The target is a peptide methionine sulfoxide reductase from Actinomycetes, or possibly one domain of it. The site is a stretch of beta strands and adjoining loops, where aromatic side chains lie among charged and polar ones. The binder is a 118-residue nanobody.

Target sequence: MDQEATEAARLFARVPLGHSTVRYAGRTWSLTRSEQVGGRSQKVWAEERGGTAVVSANLYSPGDGADRFRPCEMPAAVVLDFLAGWEPT

Starting nanobody: ELQLVESGGGLVQAGGSLTVSCAASGFTFSSYDMGWSRQAPGKERELVAYIYNFGDAAYEDTVKGRFTISRDNAKNTLYLQMNSLKPEDTAMYYCARYSFRNFDPDYWGQGTQVTVSG

Predicted structure:
Amino acid sequence: MDQEATEAARLFARVPLGHSTVRYAGRTWSLTRSEQVGGRSQKVWAEERGGTAVVSANLYSPGDGADRFRPCEMPAAVVLDFLAGWEPT
Amino acid sequence: ELQLVESGGGLVQAGGSLTVSCAASGFTFSSYDMGWSRQAPGKERELVAYIYNFGDAAYEDTVKGRFTISRDNAKNTLYLQMNSLKPEDTAMYYCARYSFRNFDPDYWGQGTQVTVSG
Repeated sequence: MDQEATEAARLFARVPLGHSTVRYAGRTWSLTRSEQVGGRSQKVWAEERGGTAVVSANLYSPGDGADRFRPCEMPAAVVLDFLAGWEPT
Repeated sequence: ELQLVESGGGLVQAGGSLTVSCAASGFTFSSYDMGWSRQAPGKERELVAYIYNFGDAAYEDTVKGRFTISRDNAKNTLYLQMNSLKPEDTAMYYCARYSFRNFDPDYWGQGTQVTVSG
């Protein structure tokens, strides 16, 4: 079992579809979850307001195979910590 | 200058096969997700197939199993192999470059016409 992809799928599901404004690590962030192909392709993109930090990852759920979690040129822990730690404003 | 130029469209009989290509220039092709969409007369443009920059692909249900999207990053070229073509596949086929932020294309080609008769 791929625990990282399973955790990522669980955390992706908590993000509201579309754009949100959230709090994380004492800062305000914009956070967007997008879907394509019936929800099997998902993307999260977050930008720190008042800063330059970005959190970005794809999740692909083919339906006939394991989920694929792909952080966008950053460590998986960065993405997973963000997705677990954001709070609604 | 950013360009996406589709080619390879034409007339084909039902059950036949056709490959369309998209030549990309003016940007780092290997960094971008790409896709094919199509628009039939009187209908909205719809996604056909999507390919991640890391090579995995996703397909709309109506073409899954019949169409294959692929990319050649060395040649800056996107492909769509279409097998078992049906009359309802008749459409203008567009190459698209996708934004890093979401699933919204940020650039479209001019399209290549595929017509399936019979």

All structures and binding effects here are computed predictions, not measurements. Each step makes one substitution in the reference, the best design so far. Residues are numbered sequentially along each chain, not by an antibody scheme.

## Step 1: F103N

Problem: Phe103, in the binder's CDR3 loop, lies across target Ser34, Glu35, Gln36, Ser41, Gln42 and Lys43. Is F103N one to keep or toss?

Solution: Toss; predicted binding worsens. The variant has no reliable docking position, probably because small, polar asparagine cannot cover the surface the ring does.

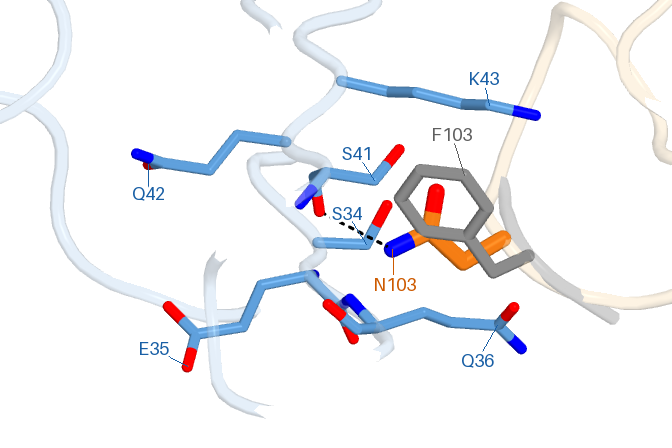
F103N by target Ser34 to Gln36 and Ser41 to Lys43, with the old side chain gray, the new one orange and target residues blue. In every panel, a dashed line is a polar contact in that particular model; the text goes by what most predictions agree on, which may be fewer bonds.

## Step 2: Y59K

Problem: Tyr59 in CDR2 makes a backbone hydrogen bond with target Arg40. Does Y59K outperform the reference?

Solution: No; predicted performance is on par, so tyrosine stays. Lysine trades that bond for a salt bridge with target Asp64. Binder Ser31 and Phe100 reach target Glu73, while binder Ala57 and Ala58 release target Tyr60. The gains and losses may cancel.

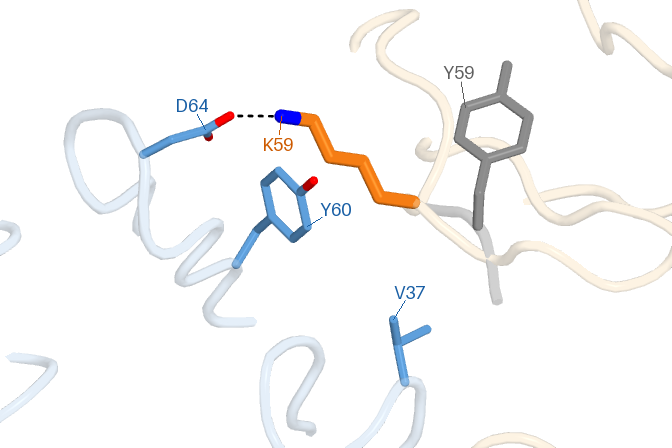
Y59K with target Val37, Tyr60 and Asp64.

## Step 3: F103R

Problem: Imagine changing only F103R, replacing the ring that rests against target Gln36, Lys43 and their neighbours. How would affinity compare?

Solution: Predicted affinity is lower, and the binding geometry is uncertain. Arginine is large, but its flexible, positive side chain probably suits a patch beside target Lys43 poorly.

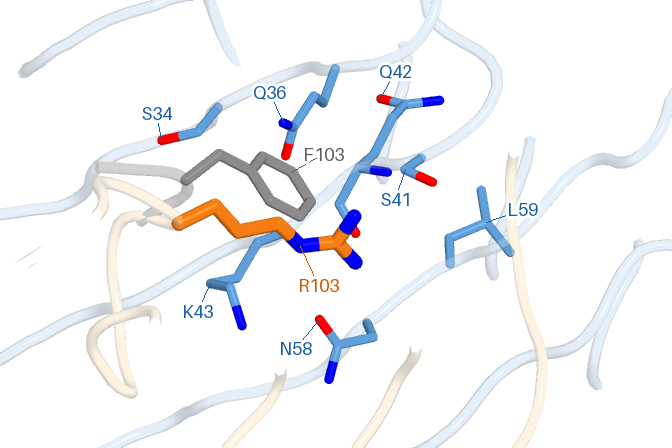
F103R overlaid on the reference pose, near target Gln36, Lys43 and Asn58.

## Step 4: F103V

Problem: F103V puts valine where the ring spans the target's Ser34 and Ser41 strands. Is the effect on affinity positive, negative or null?

Solution: Negative, in the prediction, with no dependable placement on the target. Being hydrophobic is apparently not enough without the ring's reach and flat face.

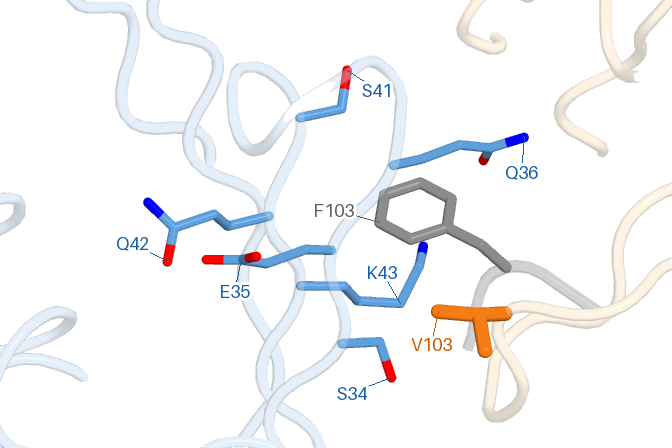
F103V overlaid on the reference pose, near target Ser34, Gln36 and Lys43.

## Step 5: A57S

Problem: Ala57 in CDR2 has a backbone hydrogen bond with target Tyr60. Would ordering A57S give a better binder?

Solution: No, an equivalent one is predicted, and alanine stays. Serine keeps the same bond, which presumably depends little on the side chain.

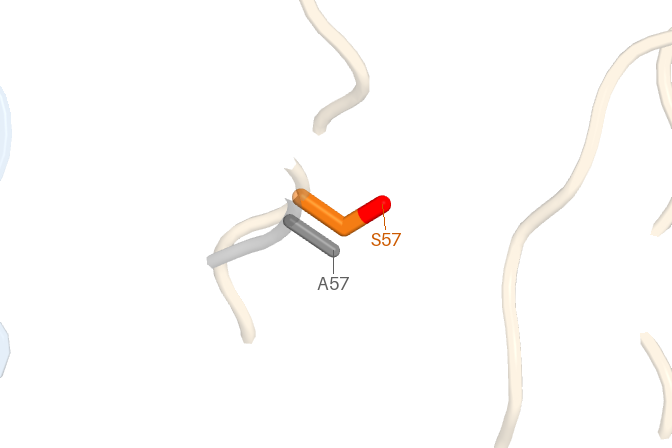
A57S, with no target residue close enough to draw.

## Step 6: F100I

Problem: Phe100 in CDR3 only grazes target Lys43 and Trp45. Keep or toss F100I?

Solution: Keep; predicted binding improves greatly, making this the reference. Ile100 settles against target Trp45. Binder Tyr50 now meets target Gln36, while binder Phe54 and Asp56 take over from Ala57 and Ala58 in contacting target Tyr60. The compact, branched side chain may let the whole interface seat better.

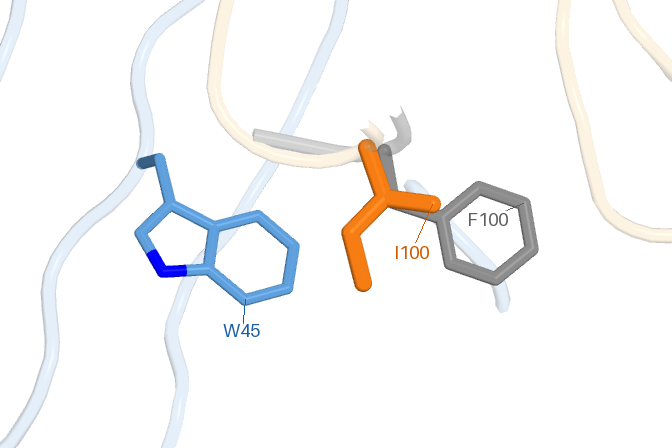
F100I beside target Trp45.

## Step 7: F54P

Problem: Phe54 in CDR2 leans on target Tyr60 and Arg70. Is it correct that F54P outperforms the reference?

Solution: Incorrect; it is predicted to underperform badly, and no convincing complex emerges. Proline removes the ring and may also distort the loop.

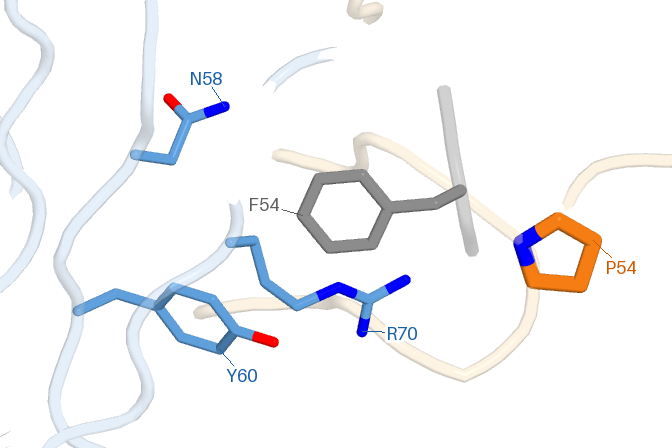
F54P overlaid on the reference pose, with target Asn58, Tyr60 and Arg70.

## Step 8: F103H

Problem: Imagine F103H alone, which puts a different ring against target Ser34 to Gln36 and Ser41 to Lys43. How would affinity compare?

Solution: Computed affinity is far lower, and the binder's placement is unresolved. Histidine is aromatic, but probably too small and polar to stand in for phenylalanine.

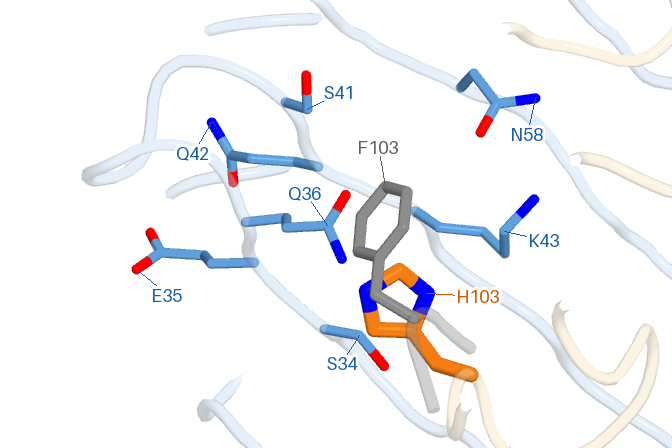
F103H overlaid on the reference pose, near target Ser34, Gln36 and Lys43.

## Step 9: Y52F

Problem: Tyr52 in CDR2 hydrogen bonds to target Ser41 and rests on target Asn58 and Tyr60. Is the effect of Y52F positive, negative or null?

Solution: Negative for predicted affinity. The ring contacts survive but the hydrogen bond goes, suggesting that the hydroxyl itself contributes.

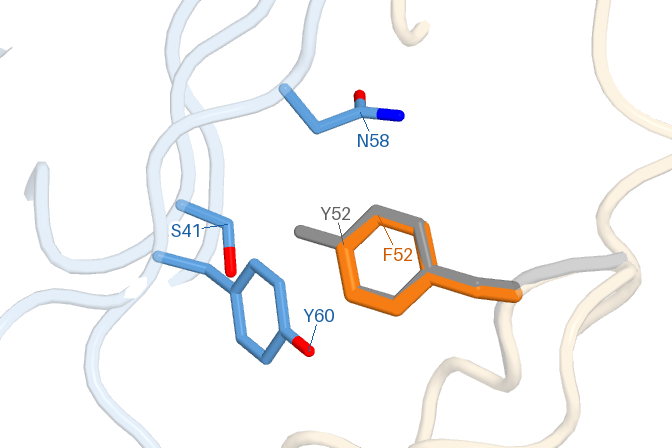
Y52F with target Ser41, Asn58 and Tyr60.

## Step 10: A58L

Problem: Ala58 in CDR2 scarcely reaches target Val37 and Ser41. Would ordering A58L give a better binder?

Solution: Yes, a better one is predicted, and it becomes the reference. Leucine presses against target Ser41 and Pro62, likely filling space that alanine leaves empty. That seems to outweigh a lost contact between binder Leu47 and target Gln36.

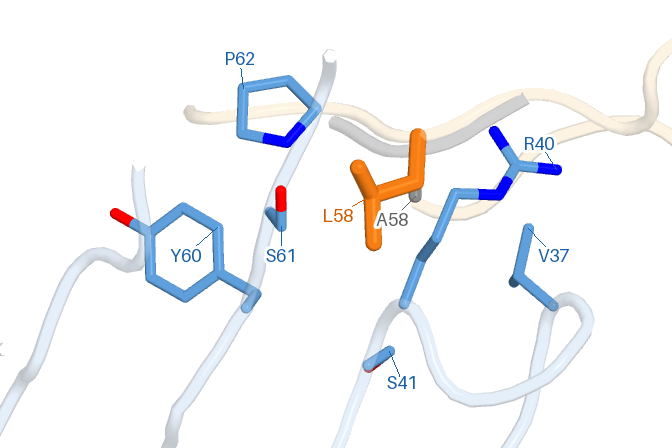
A58L among target Val37, Ser41, Tyr60 and Pro62.

## Step 11: Y52R

Problem: Y52R replaces the tyrosine that bonds to target Ser41 and covers target Asn58 and Tyr60. Keep or toss?

Solution: Toss; predicted binding worsens sharply, with no trustworthy binding arrangement. Losing the ring as well as the hydroxyl, and adding a charge, plausibly costs more than losing the hydroxyl alone.

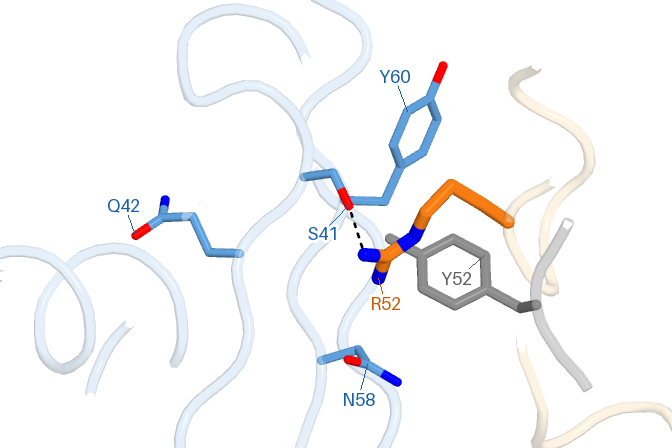
Y52R with target Ser41, Gln42, Asn58 and Tyr60.

## Step 12: I100E

Problem: Binder Ile100 sits against target Trp45. Does I100E outperform the reference?

Solution: No; modelled binding is on par, so isoleucine stays. Glutamate still touches Trp45 and adds a backbone hydrogen bond with target Lys43, which loses its salt bridge to binder Asp33. Fitting against Trp45 may matter more here than being hydrophobic.

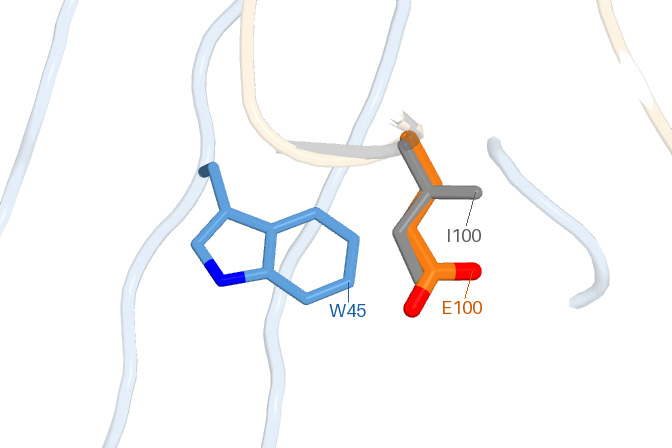
I100E beside target Trp45.

## Step 13: Y98I

Problem: Tyr98 in CDR3 just brushes target Gln36. How would affinity compare with Y98I as the only change?

Solution: Predicted affinity is far lower. Ile98 makes no stable target contact. Binder Leu58 and Ile100 gain contacts with target Val37 and Lys43 respectively, and binder Asp33 loses its salt bridge. These shifts do not explain so large a drop; perhaps tyrosine supports the loop's shape.

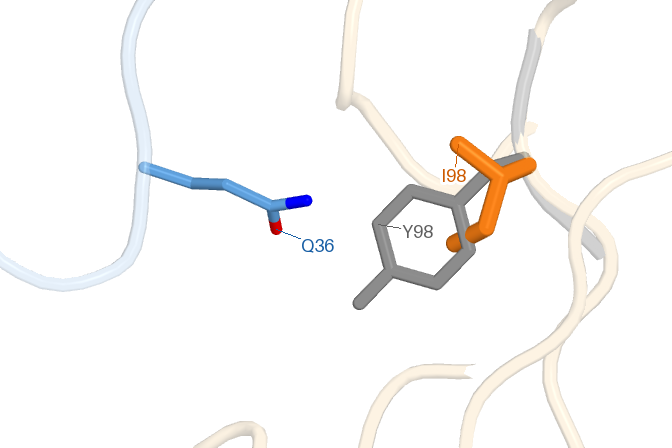
Y98I near target Gln36.

## Step 14: D33K

Problem: Asp33 in CDR1 forms a salt bridge with target Lys43. Is the effect of D33K positive, negative or null?

Solution: Strongly negative for predicted affinity, with no well-defined complex. Step 12 loses this bridge at no net cost, so the likelier trouble is a longer, positive side chain facing target Lys43.

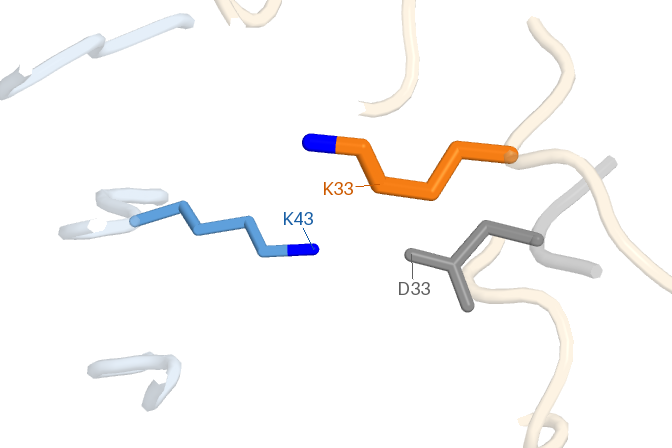
D33K with target Lys43.

## Step 15: N102Y

Problem: Asn102 in CDR3 lightly touches target Ser34 and Lys43. Would ordering N102Y give a better binder?

Solution: No, a much worse one is predicted. Tyrosine reaches target Thr32, binder Leu58 and Ile100 add contacts, and binder Asp33 loses its bridge. The contacts leave the drop unexplained, though the bulky ring might strain CDR3.

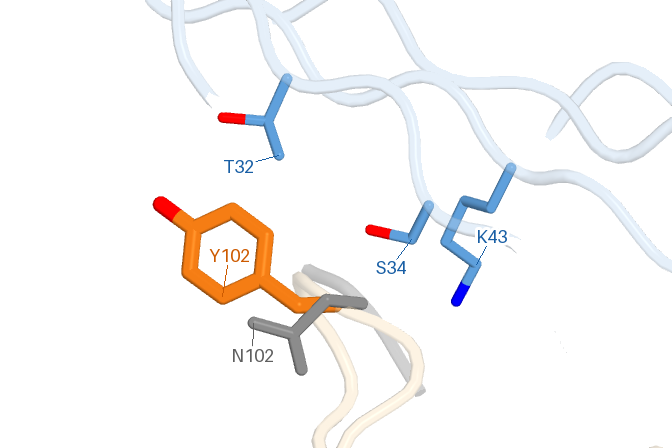
N102Y with target Thr32, Ser34 and Lys43.

## Step 16: F54W

Problem: F54W enlarges the CDR2 ring lying on target Tyr60 and Arg70. Keep or toss?

Solution: Either; predicted binding is about the same, and phenylalanine stays. Tryptophan keeps both partners, touches target Asn58 and hydrogen bonds to target Tyr60. Binder Leu58 reaches target Val37 and Arg40, while binder Asp33 loses its bridge. Either ring seems to supply the packing needed.

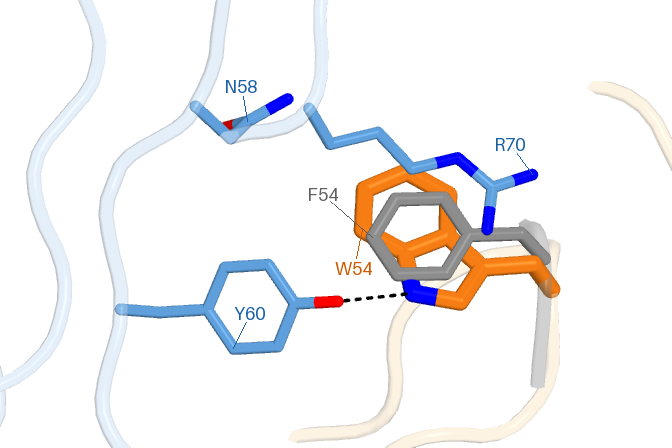
F54W with target Asn58, Tyr60 and Arg70.

## Step 17: F54D

Problem: F54D puts a carboxylate where the ring meets target Tyr60 and Arg70. Is it correct that this outperforms the reference?

Solution: Incorrect; predicted binding is far weaker. Aspartate forms a salt bridge with target Arg70, and binder Leu58 and Ile100 gain contacts, but the ring's packing disappears. A charge pair apparently cannot replace that surface.

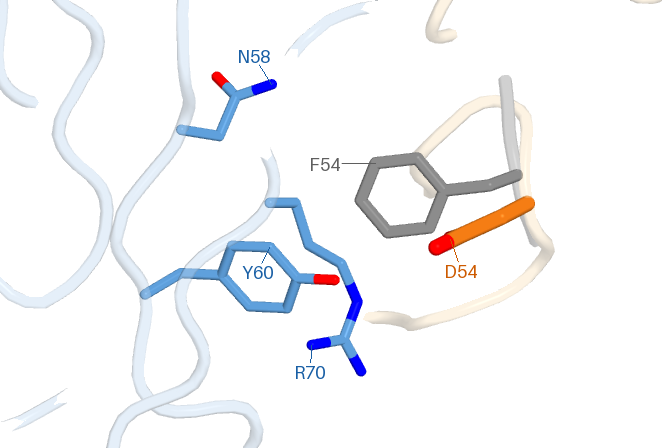
F54D with target Asn58, Tyr60 and Arg70.

## The resulting design

The best design carries F100I and A58L. It is predicted to bind far better than the start, with a confidently modelled interface.

Final sequence: ELQLVESGGGLVQAGGSLTVSCAASGFTFSSYDMGWSRQAPGKERELVAYIYNFGDALYEDTVKGRFTISRDNAKNTLYLQMNSLKPEDTAMYYCARYSIRNFDPDYWGQGTQVTVSG

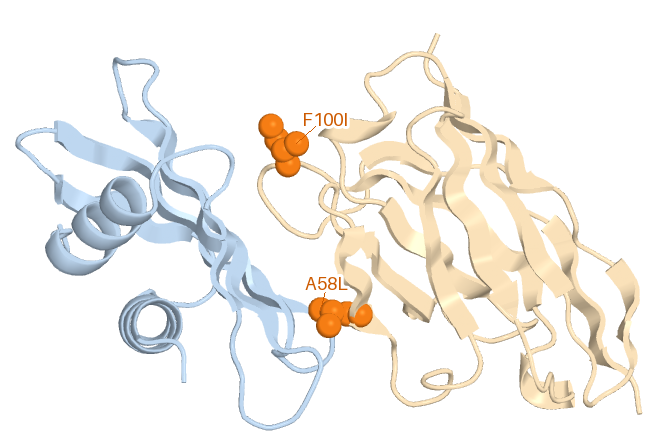
The final complex, with the target pale blue, the binder pale orange, and the F100I and A58L side chains as orange spheres.

## What this target wants

The predictions favor aromatic rings laid against the target's strands. Binder position 103 prefers phenylalanine over asparagine, arginine, valine or histidine. Position 52 prefers tyrosine, whose hydroxyl reaches target Ser41, and position 54 takes phenylalanine or tryptophan against target Tyr60 and Arg70.

Around these rings, the predictions favor leucine at 58 against target Ser41 and Pro62, and a side chain at 100 that fits against target Trp45. Isoleucine and glutamate serve about equally there.

They argue against lysine at 33 opposite target Lys43, arginine at 52, and proline or aspartate at 54. They also favor retaining binder Tyr98 and Asn102: both hardly touch the target, yet the one substitution tried at each sharply lowers predicted binding.